# Minibinder variants against ribosomal protein L7

The target was 50S ribosomal protein L7 from Bacillota, and the sequence used may represent one domain of it. The binding site was a mostly helical surface, where tyrosines and aliphatic side chains lay among lysine and arginine, with a phenylalanine and an aspartate on nearby loops.

Target sequence: MMDRALYYLALARKAGFAELGEEPVGAAARAGHARLIVVASDASDHTWRRAKSFVAGTQQQLIRWPYSKDETGMAIGRTSLAVAAITDAGIAKSLVEALGDNRYQAVMAVLEEKAAQLKLRQKEAKAHQRNKRQGKHKPSK

Starting binder, 69 residues: MSEYELTEEERRELERIYREGGDPELAEQYDIYRFMKENPDDNPEVIRRLVRRLREGLEEYREARRRAA

Backbone model:
């Protein structure tokens, strides 16, 4: 059984909210979609510096997490993976929460805000859709 | 039929397939679904996509079994 944070990476991949490897992660970051980039604990300094450049000057978040390239790769059916991006704020929040490490508190705070914004937009969209179908002329006062 | 939750019939069928080893990819997707149901803070779009993919995989499994019979 995988650790919970690794399960969240696997979940993101299965749901279509993960980018895997330096090039797809870089593309997602340039598009502003990389809510969280994770870098394997034993990834090279070059890989880490590239990941930092992907998020520089943006609100996209970056961590080096405690899993090796082998452990990270196994979560998504590869032999090895040095870097991945999570493109959904809710999954990103849950992943960092599952790590349970205070060193990620600043990252966690940003992800909590982004996840709350996503939920608010979803509630507003559902409320708008329901009102449109039922009509705004429904007597409420 | 809920977009966010498997029916009991679907769940039982997927559990049987998982136990018998009939479709390893479908079994993996079902395992991820179970993990998410136990951890309900996820984006509703996430579970909707997982449920949809599971149903598609289950229907493909059923069709393959019907053709082999």
């Amino acid at each position: 059984m995988m650790d919970r944070a690794l399960y969240y990476l696997a979940l993101a991949r299965k749901a279509g909210f993960a980018e895997l490897g330096e090039e797809p992660v870089g593309a997602a970051a340039r598009a502003g979609h990389a809510r969280l980039i994770v870098v394997a604990s034993d990834a090279s300094d070059h890989t880490w510096r590239r990941a930092k450049s992907f998020v520089a000057g943006t609100q996209q978040q970056l961590i080096r997490w405690p899993y090796s390239k082998d452990e990270t790769g196994m979560a998504i059916g590869r032999t090895s993976l040095a870097v991945a991006a999570i493109t959904d704020a809710g999954i990103a929040k849950s992943l960092v929460e599952a790590l349970g490490d205070n060193r990620y508190q600043a990252v966690m705070a940003v992800l909590e805000e982004k996840a709350a914004q996503l939920k608010l937009r979803q509630k507003e969209a559902k409320a708008h859709q329901r009102n449109k179908r039922q009509g705004k002329h429904k007597p409420s006062k | 039929m809920s977009e966010y939750e498997l029916t009991e019939e679907e769940r039982r069928e997927l559990e049987r397939i998982y136990r018998e080893g009939g479709d390893p990819e479908l079994a993996e997707q079902y395992d991820i679904y179970r993990f998410m149901k136990e951890n309900p803070d996820d984006n509703p779009e996430v579970i909707r996509r997982l449920v949809r993919r599971l149903r598609e995989g289950l229907e493909e499994y059923r069709e393959a079994r019907r053709r082999a019979a």

All structures and binding effects described here were predicted by a model, and experiments might show something different. Each variant was made from the best design so far, called the template, and compared with it. Changes always refer to the binder.

1. Asp31Ser and Asp42Leu were made together. Asp31, in helix 2, had hydrogen-bonded to target Tyr7, while the loop residue Asp42 had no consistent contact. Predicted affinity was lower. The variant could not be placed reliably on the target, and the effects of the two changes could not be separated.

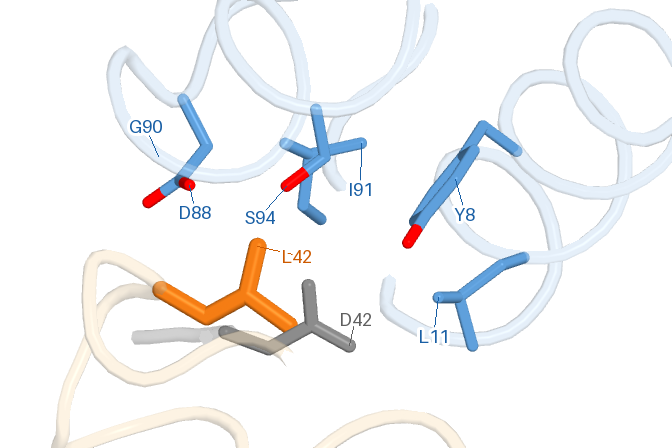
Asp42Leu near target Tyr8, Leu11, Ile91 and Ser94, with the old side chain in gray, the new one in orange and target residues in blue. Here and below, any dashes link polar atoms that lie close in one sampled model; some don't hold up in repeat predictions, and the text doesn't count them.

2. Asn39Trp replaced a loop residue that had hydrogen-bonded to target Arg4. The variant was a much poorer predicted binder. Its binding geometry was uncertain, but a bulky indole may be unable to reproduce the polar contact of a small amide.

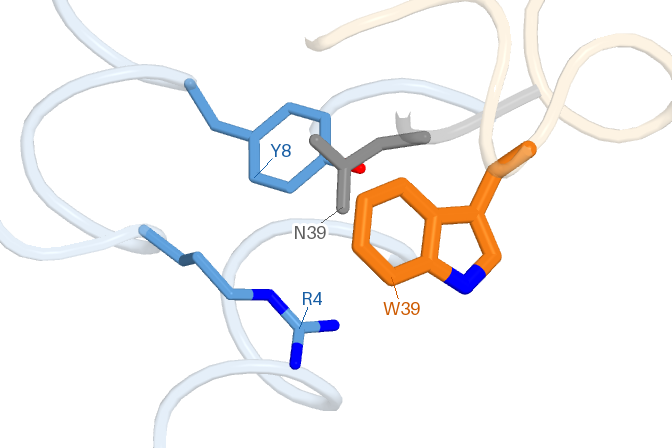
Asn39Trp beside target Arg4 and Tyr8.

3. Phe35Ile was paired with Asp42Thr. Phe35, in helix 2, had rested against target Arg4, Tyr7 and Tyr8, whereas Asp42 had no regular partner. The pair was expected to reduce affinity greatly. No dependable model of the complex emerged. Loss of the broad aromatic face was a plausible cause, although that change was not tested alone.

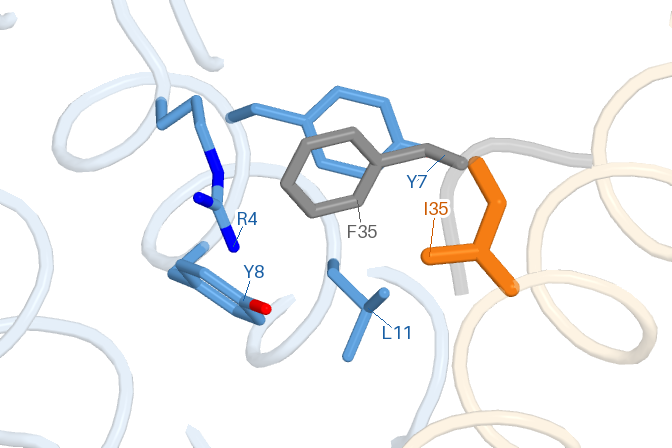
Phe35Ile with target Arg4, Tyr7, Tyr8 and Leu11.

4. Asn39Ile and Glu45Tyr altered the hydrogen-bond partner of target Arg4 and a helix 3 residue that had grazed target Phe17 and Gln122. Predicted affinity was much lower, and the new contacts could not be assigned with confidence. Isoleucine's side chain cannot form hydrogen bonds, which may have mattered, but the tyrosine could also have contributed.

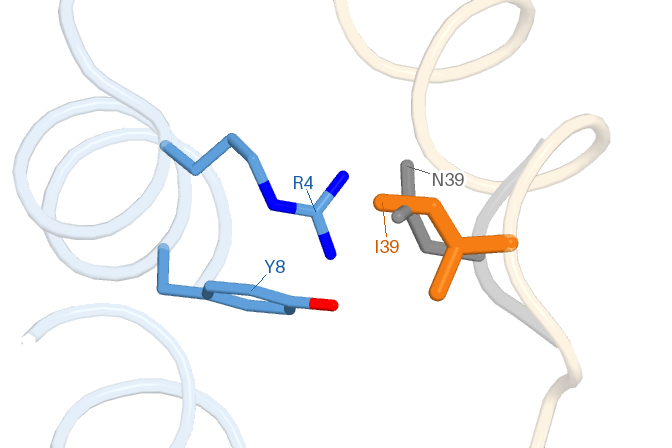
Asn39Ile near target Arg4 and Tyr8, with the variant superimposed on the template's pose.

5. Asp41Trp replaced a loop carboxylate that had sat close to the like charge of target Glu97. This gave a poorer predicted binder with no reliable placement. Relieving that repulsion might have been expected to help, so the known contacts did not explain the result.

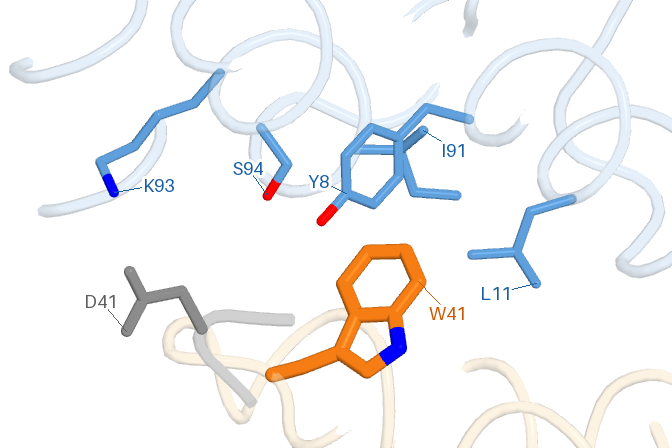
Asp41Trp with target Tyr8, Leu11, Ile91, Lys93 and Ser94.

6. Glu28Arg and Arg53Glu reversed two charges around target Lys14. Glu28, in helix 2, had lain against that lysine and formed a salt bridge with it, and Arg53, in helix 3, had hydrogen-bonded to its backbone. Predicted affinity was far lower. The complex was not modelled confidently, but either change could have hurt: arginine would face a positive charge, and glutamate cannot donate a hydrogen bond to a backbone carbonyl.

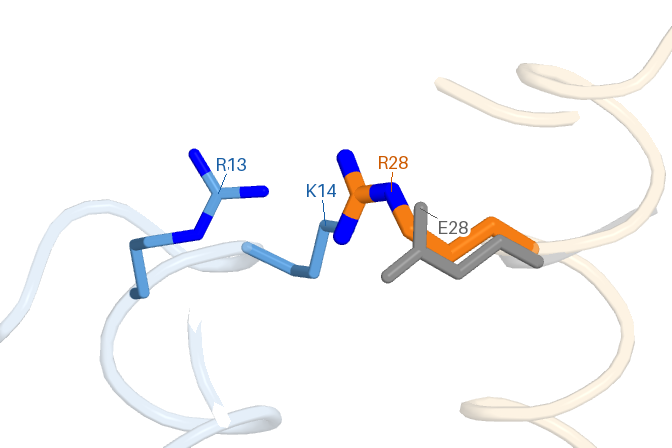
Glu28Arg near target Arg13 and Lys14, with the variant overlaid on the template's pose.

7. Asp42Leu was made alone, at the loop position that had lacked a consistent contact. Predicted affinity was higher, and the variant became the template. Leu42 lightly touched target Tyr8, Leu11, Ile91 and Ser94, a largely nonpolar patch that probably suited it better than a carboxylate. Binder Phe35 gained packing with target Leu11, Asn39 a hydrogen bond to target Tyr8, and Asp41 a salt bridge to target Lys119, while Ile32 and Met36 drew back from target Tyr7 and Leu11, respectively. The result pointed to Asp31Ser as the liability in variant 1.

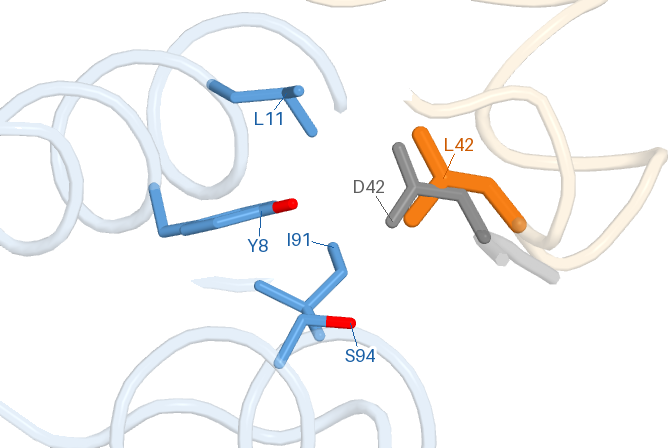
Asp42Leu among target Tyr8, Leu11, Ile91 and Ser94.

8. Gln29Asp changed a helix 2 residue that had only brushed target Lys14. It was expected to reduce affinity sharply. No trustworthy pose was obtained, and the slight original contact did not account for so large an effect.

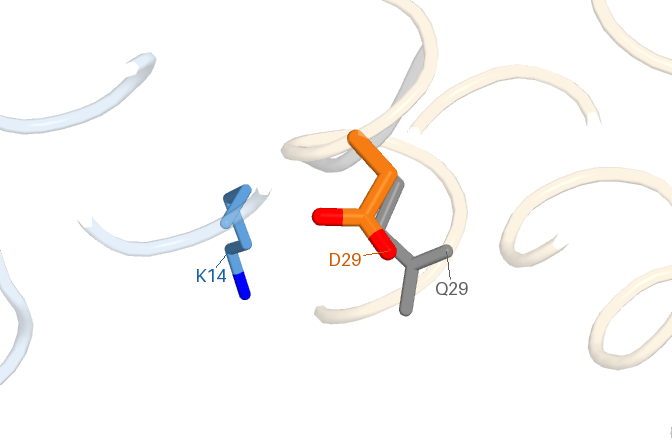
Gln29Asp beside target Lys14, with the variant superimposed on the template's pose.

9. Gly21Ala was combined with Met36Ala. Gly21, in a loop, had no lasting contact, and Met36, in helix 2, had only skimmed target Leu11. The variant was a much better predicted binder, and both changes were carried forward. Ala21 still had no partner, but Ala36 and binder Val46 now packed against target Leu11, and Leu42 against target Ile91. The smaller side chain at 36 may have let the binder settle closer, although a contribution from Ala21 could not be excluded.

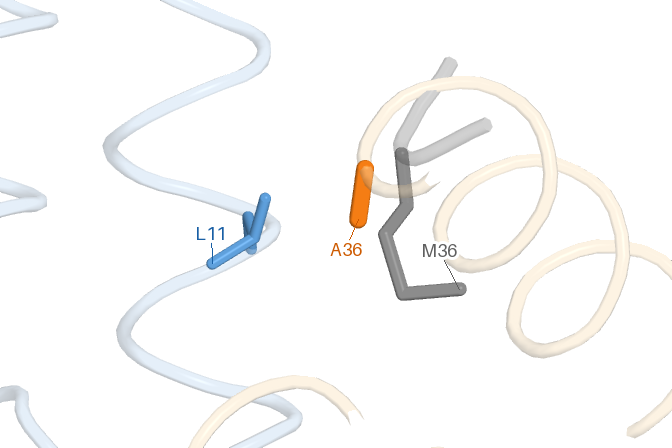
Met36Ala next to target Leu11.

10. Phe35Met came with Arg49Ala. Phe35 had covered target Arg4, Tyr7, Tyr8 and Leu11. Arg49, in helix 3, had hydrogen-bonded to the backbone of target Ala15 and leaned on Ala15 and Phe17. Predicted affinity was much lower. Met35 missed target Arg4, Ala49 kept only the packing against Ala15, and binder Glu28 lost its contacts with target Lys14. Both side chains offered less surface than before, so either might have been responsible.

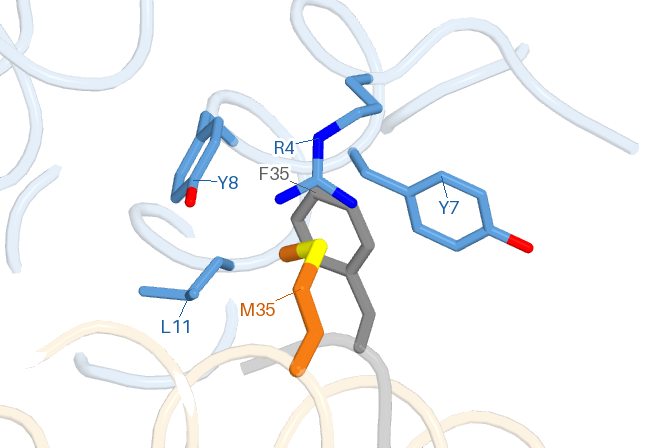
Phe35Met with target Arg4, Tyr7, Tyr8 and Leu11.

11. Glu25Arg and Arg49Val replaced a helix 2 residue that had formed a salt bridge with target Lys14 and the arginine that had contacted target Ala15 and Phe17. A far poorer predicted binder resulted. Arg25 found no stable partner, and Val49 touched only Ala15. Losing an acid beside the lysine was a plausible cause, though valine is also less favorable in a helix.

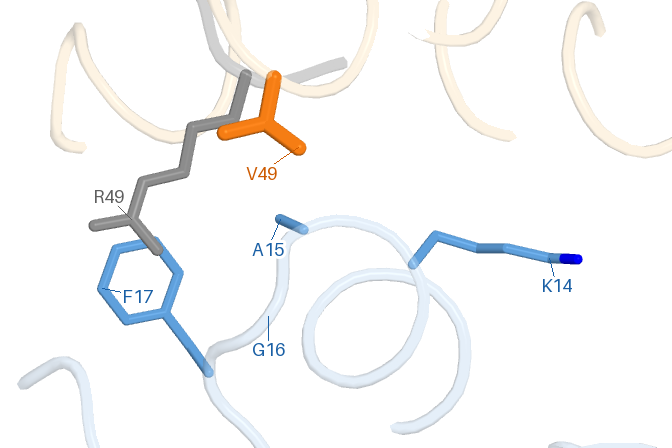
Arg49Val near target Lys14, Ala15, Gly16 and Phe17.

12. Arg49Ala was paired with Glu56Arg, both in helix 3. Arg49 had engaged target Ala15 and Phe17, while Glu56 had no persistent contact. Predicted affinity was essentially unchanged, and the template was kept. Ala49 packed against Ala15, Arg56 gained no partner, and binder Arg53 traded its backbone hydrogen bond with target Lys14 for packing. Arg49 therefore seemed dispensable, which suggested that Phe35Met had caused most of the loss in variant 10.

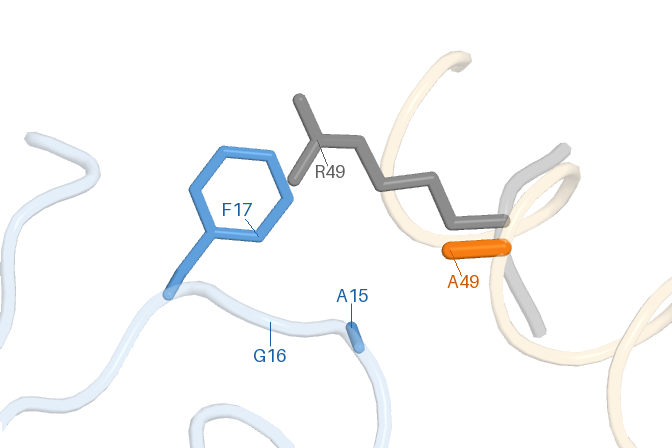
Arg49Ala beside target Ala15, Gly16 and Phe17.

13. Asn39Lys changed the loop amide, which in this template had hydrogen-bonded to target Tyr8 and Ser94. The change was expected to reduce affinity greatly. Lys39 lay against Tyr8 without either bond and brought its positive charge near target Arg4, which also lost contact with binder Phe35. Repulsion and the missing hydrogen bonds probably both played a part.

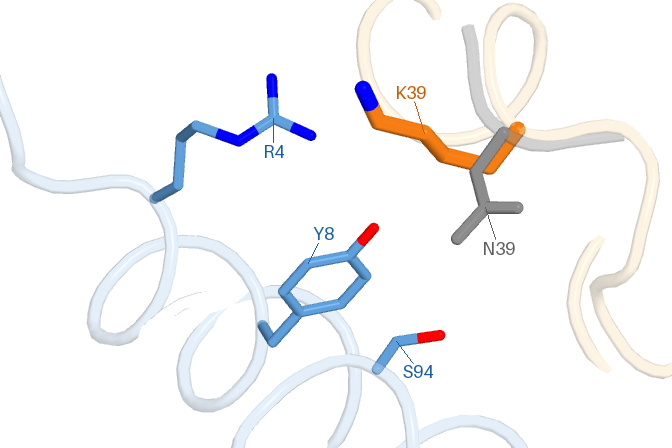
Asn39Lys with target Arg4, Tyr8 and Ser94.

14. Phe35Met and Arg49Ser replaced the ring that had spanned target Arg4, Tyr7, Tyr8 and Leu11 and the arginine at target Ala15 and Phe17. Predicted affinity was far lower. Ser49 preserved both the hydrogen bond and the packing with Ala15, but Met35 did not reach Leu11, and binder Glu28 and Gln29 lost their hold on target Lys14. As in variant 10, flexible methionine appeared to be a poor substitute for a flat ring.

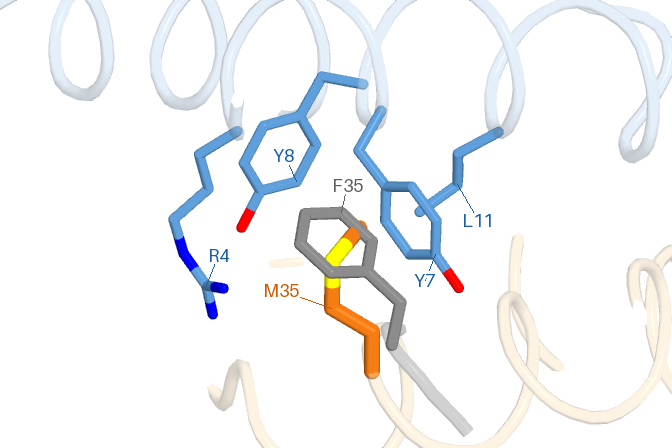
Phe35Met among target Arg4, Tyr7, Tyr8 and Leu11.

15. Gln29Ile was made with Val46Thr. Gln29 had rested on target Lys14, and Val46, in helix 3, on target Leu11, Phe17 and Ile91. The variant was about as good a predicted binder as the template and was not adopted. Ile29 kept the Lys14 contact, joined by packing from binder Arg53, while Thr46 retained only Leu11. Both changes may have been mild, or their effects may have cancelled.

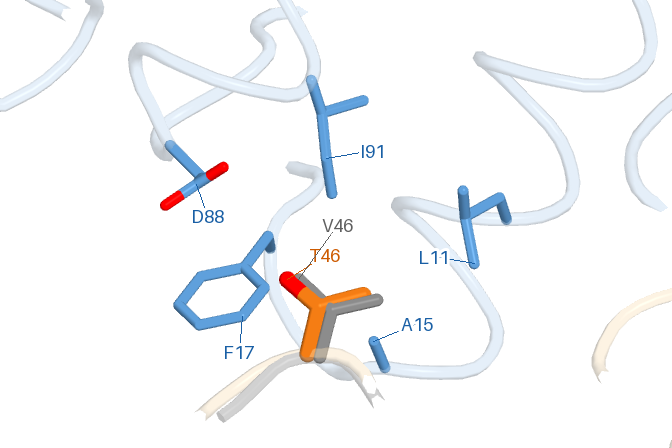
Val46Thr near target Leu11, Phe17 and Ile91.

16. Gln29Asp and Arg49Asn altered residues that had contacted target Lys14 and target Ala15 and Phe17, respectively. Together they were expected to enhance affinity, and the variant became the template. Asp29 formed a salt bridge with Lys14, and Asn49 kept the hydrogen bond and packing with Ala15 but left Phe17. Binder Ile32 regained target Tyr7, and Arg53 exchanged its hydrogen bond with target Lys14 for packing. A more negative binder may have suited this basic site. However, Gln29Asp alone had fared badly in variant 8, so any benefit from it apparently depended on Asn49 or the intervening alanine changes.

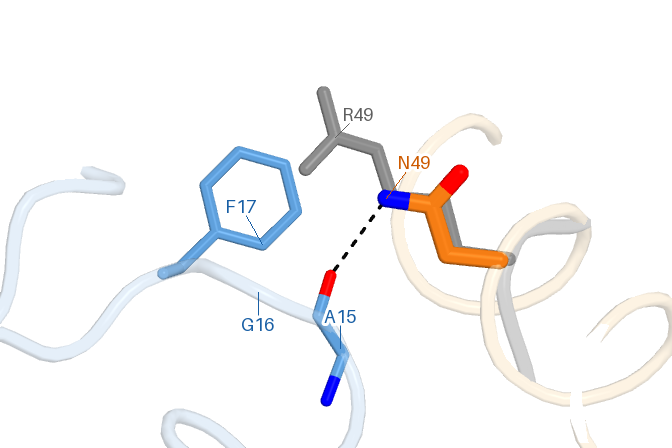
Arg49Asn beside target Ala15, Gly16 and Phe17.

17. Phe35Ile was combined with Pro44Asn. Phe35 had lain across target Arg4, Tyr7, Tyr8 and Leu11, and Pro44, in helix 3, had just reached target Gln122. Predicted affinity was much lower. Ile35 contacted only Tyr7, Asn44 had no regular partner, and binder Val46 lost target Leu11. The short, branched side chain probably could not fill the ring's space, although removing the proline may have added to the loss.

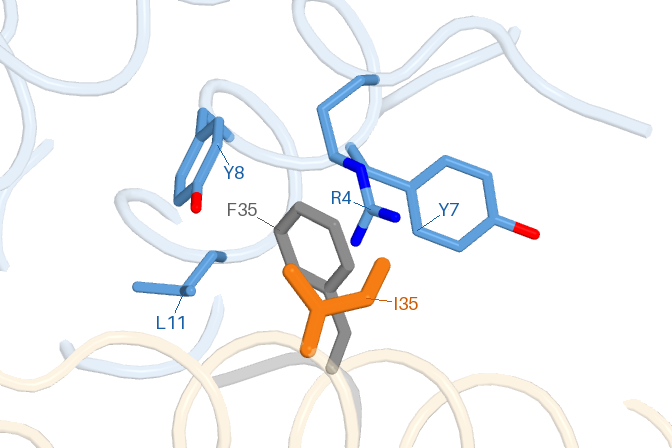
Phe35Ile beside target Arg4, Tyr7, Tyr8 and Leu11.

18. Asn39Arg replaced the amide that had hydrogen-bonded to target Tyr8 and Ser94. The variant was a poorer predicted binder. Arg39 packed against Tyr8 and still bonded to it, but it lost Ser94 and approached the like charge of target Arg4. Binder Leu42 also slipped off target Ile91. The surviving hydrogen bond might explain why the penalty was smaller than with lysine, though the templates differed.

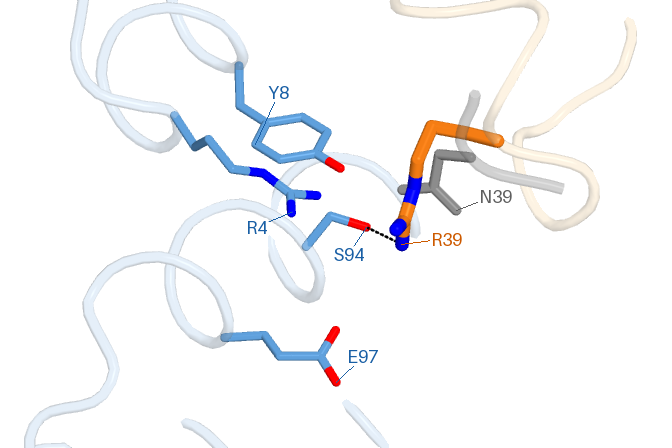
Asn39Arg with target Arg4, Tyr8, Ser94 and Glu97.

The best design overall was variant 16, which carried Gly21Ala, Gln29Asp, Met36Ala, Asp42Leu and Arg49Asn. Its predicted affinity was much higher than that of the starting binder, and its interface was modelled with confidence.

Final sequence: MSEYELTEEERRELERIYREAGDPELAEDYDIYRFAKENPDLNPEVIRNLVRRLREGLEEYREARRRAA

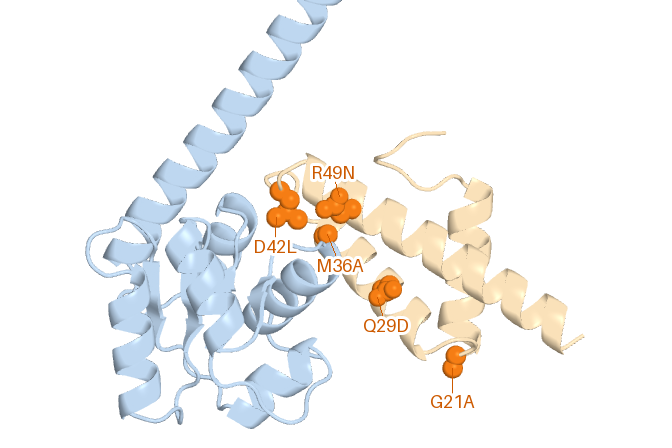
The whole final complex, with the target in pale blue, the binder in pale orange and the side chains that differ from the start as orange spheres.

For this target, the predictions favored a closely fitted nonpolar center. Binder Ile32, Phe35, Ala36, Val46 and Leu50 surrounded target Leu11, and Leu42 extended the patch onto target Ile91. An aromatic ring was preferred at 35: every variant with methionine or isoleucine there was a much poorer predicted binder, although each carried a second change. Leucine was favored over aspartate at 42, and a small side chain was favored at 36, with the caveat that Ala36 arrived together with Ala21.

Around that center, the predictions favored short polar side chains and acids. Asn39, bonded to target Tyr8 and Ser94, outperformed every replacement tried, and Asp31 appeared worth keeping for its hydrogen bond to target Tyr7. Target Lys14 was best met by acidic residues, Glu28 and Asp29 in the final design, though the value of Asp29 depended on context. Position 49 did not need a long side chain, since asparagine reached the backbone of target Ala15. The changes disfavored by the predictions were removal of the ring at 35, bulky or positive residues at 39, tryptophan at 41 and, on the evidence of paired changes, arginine in place of the acids at 25 and 28.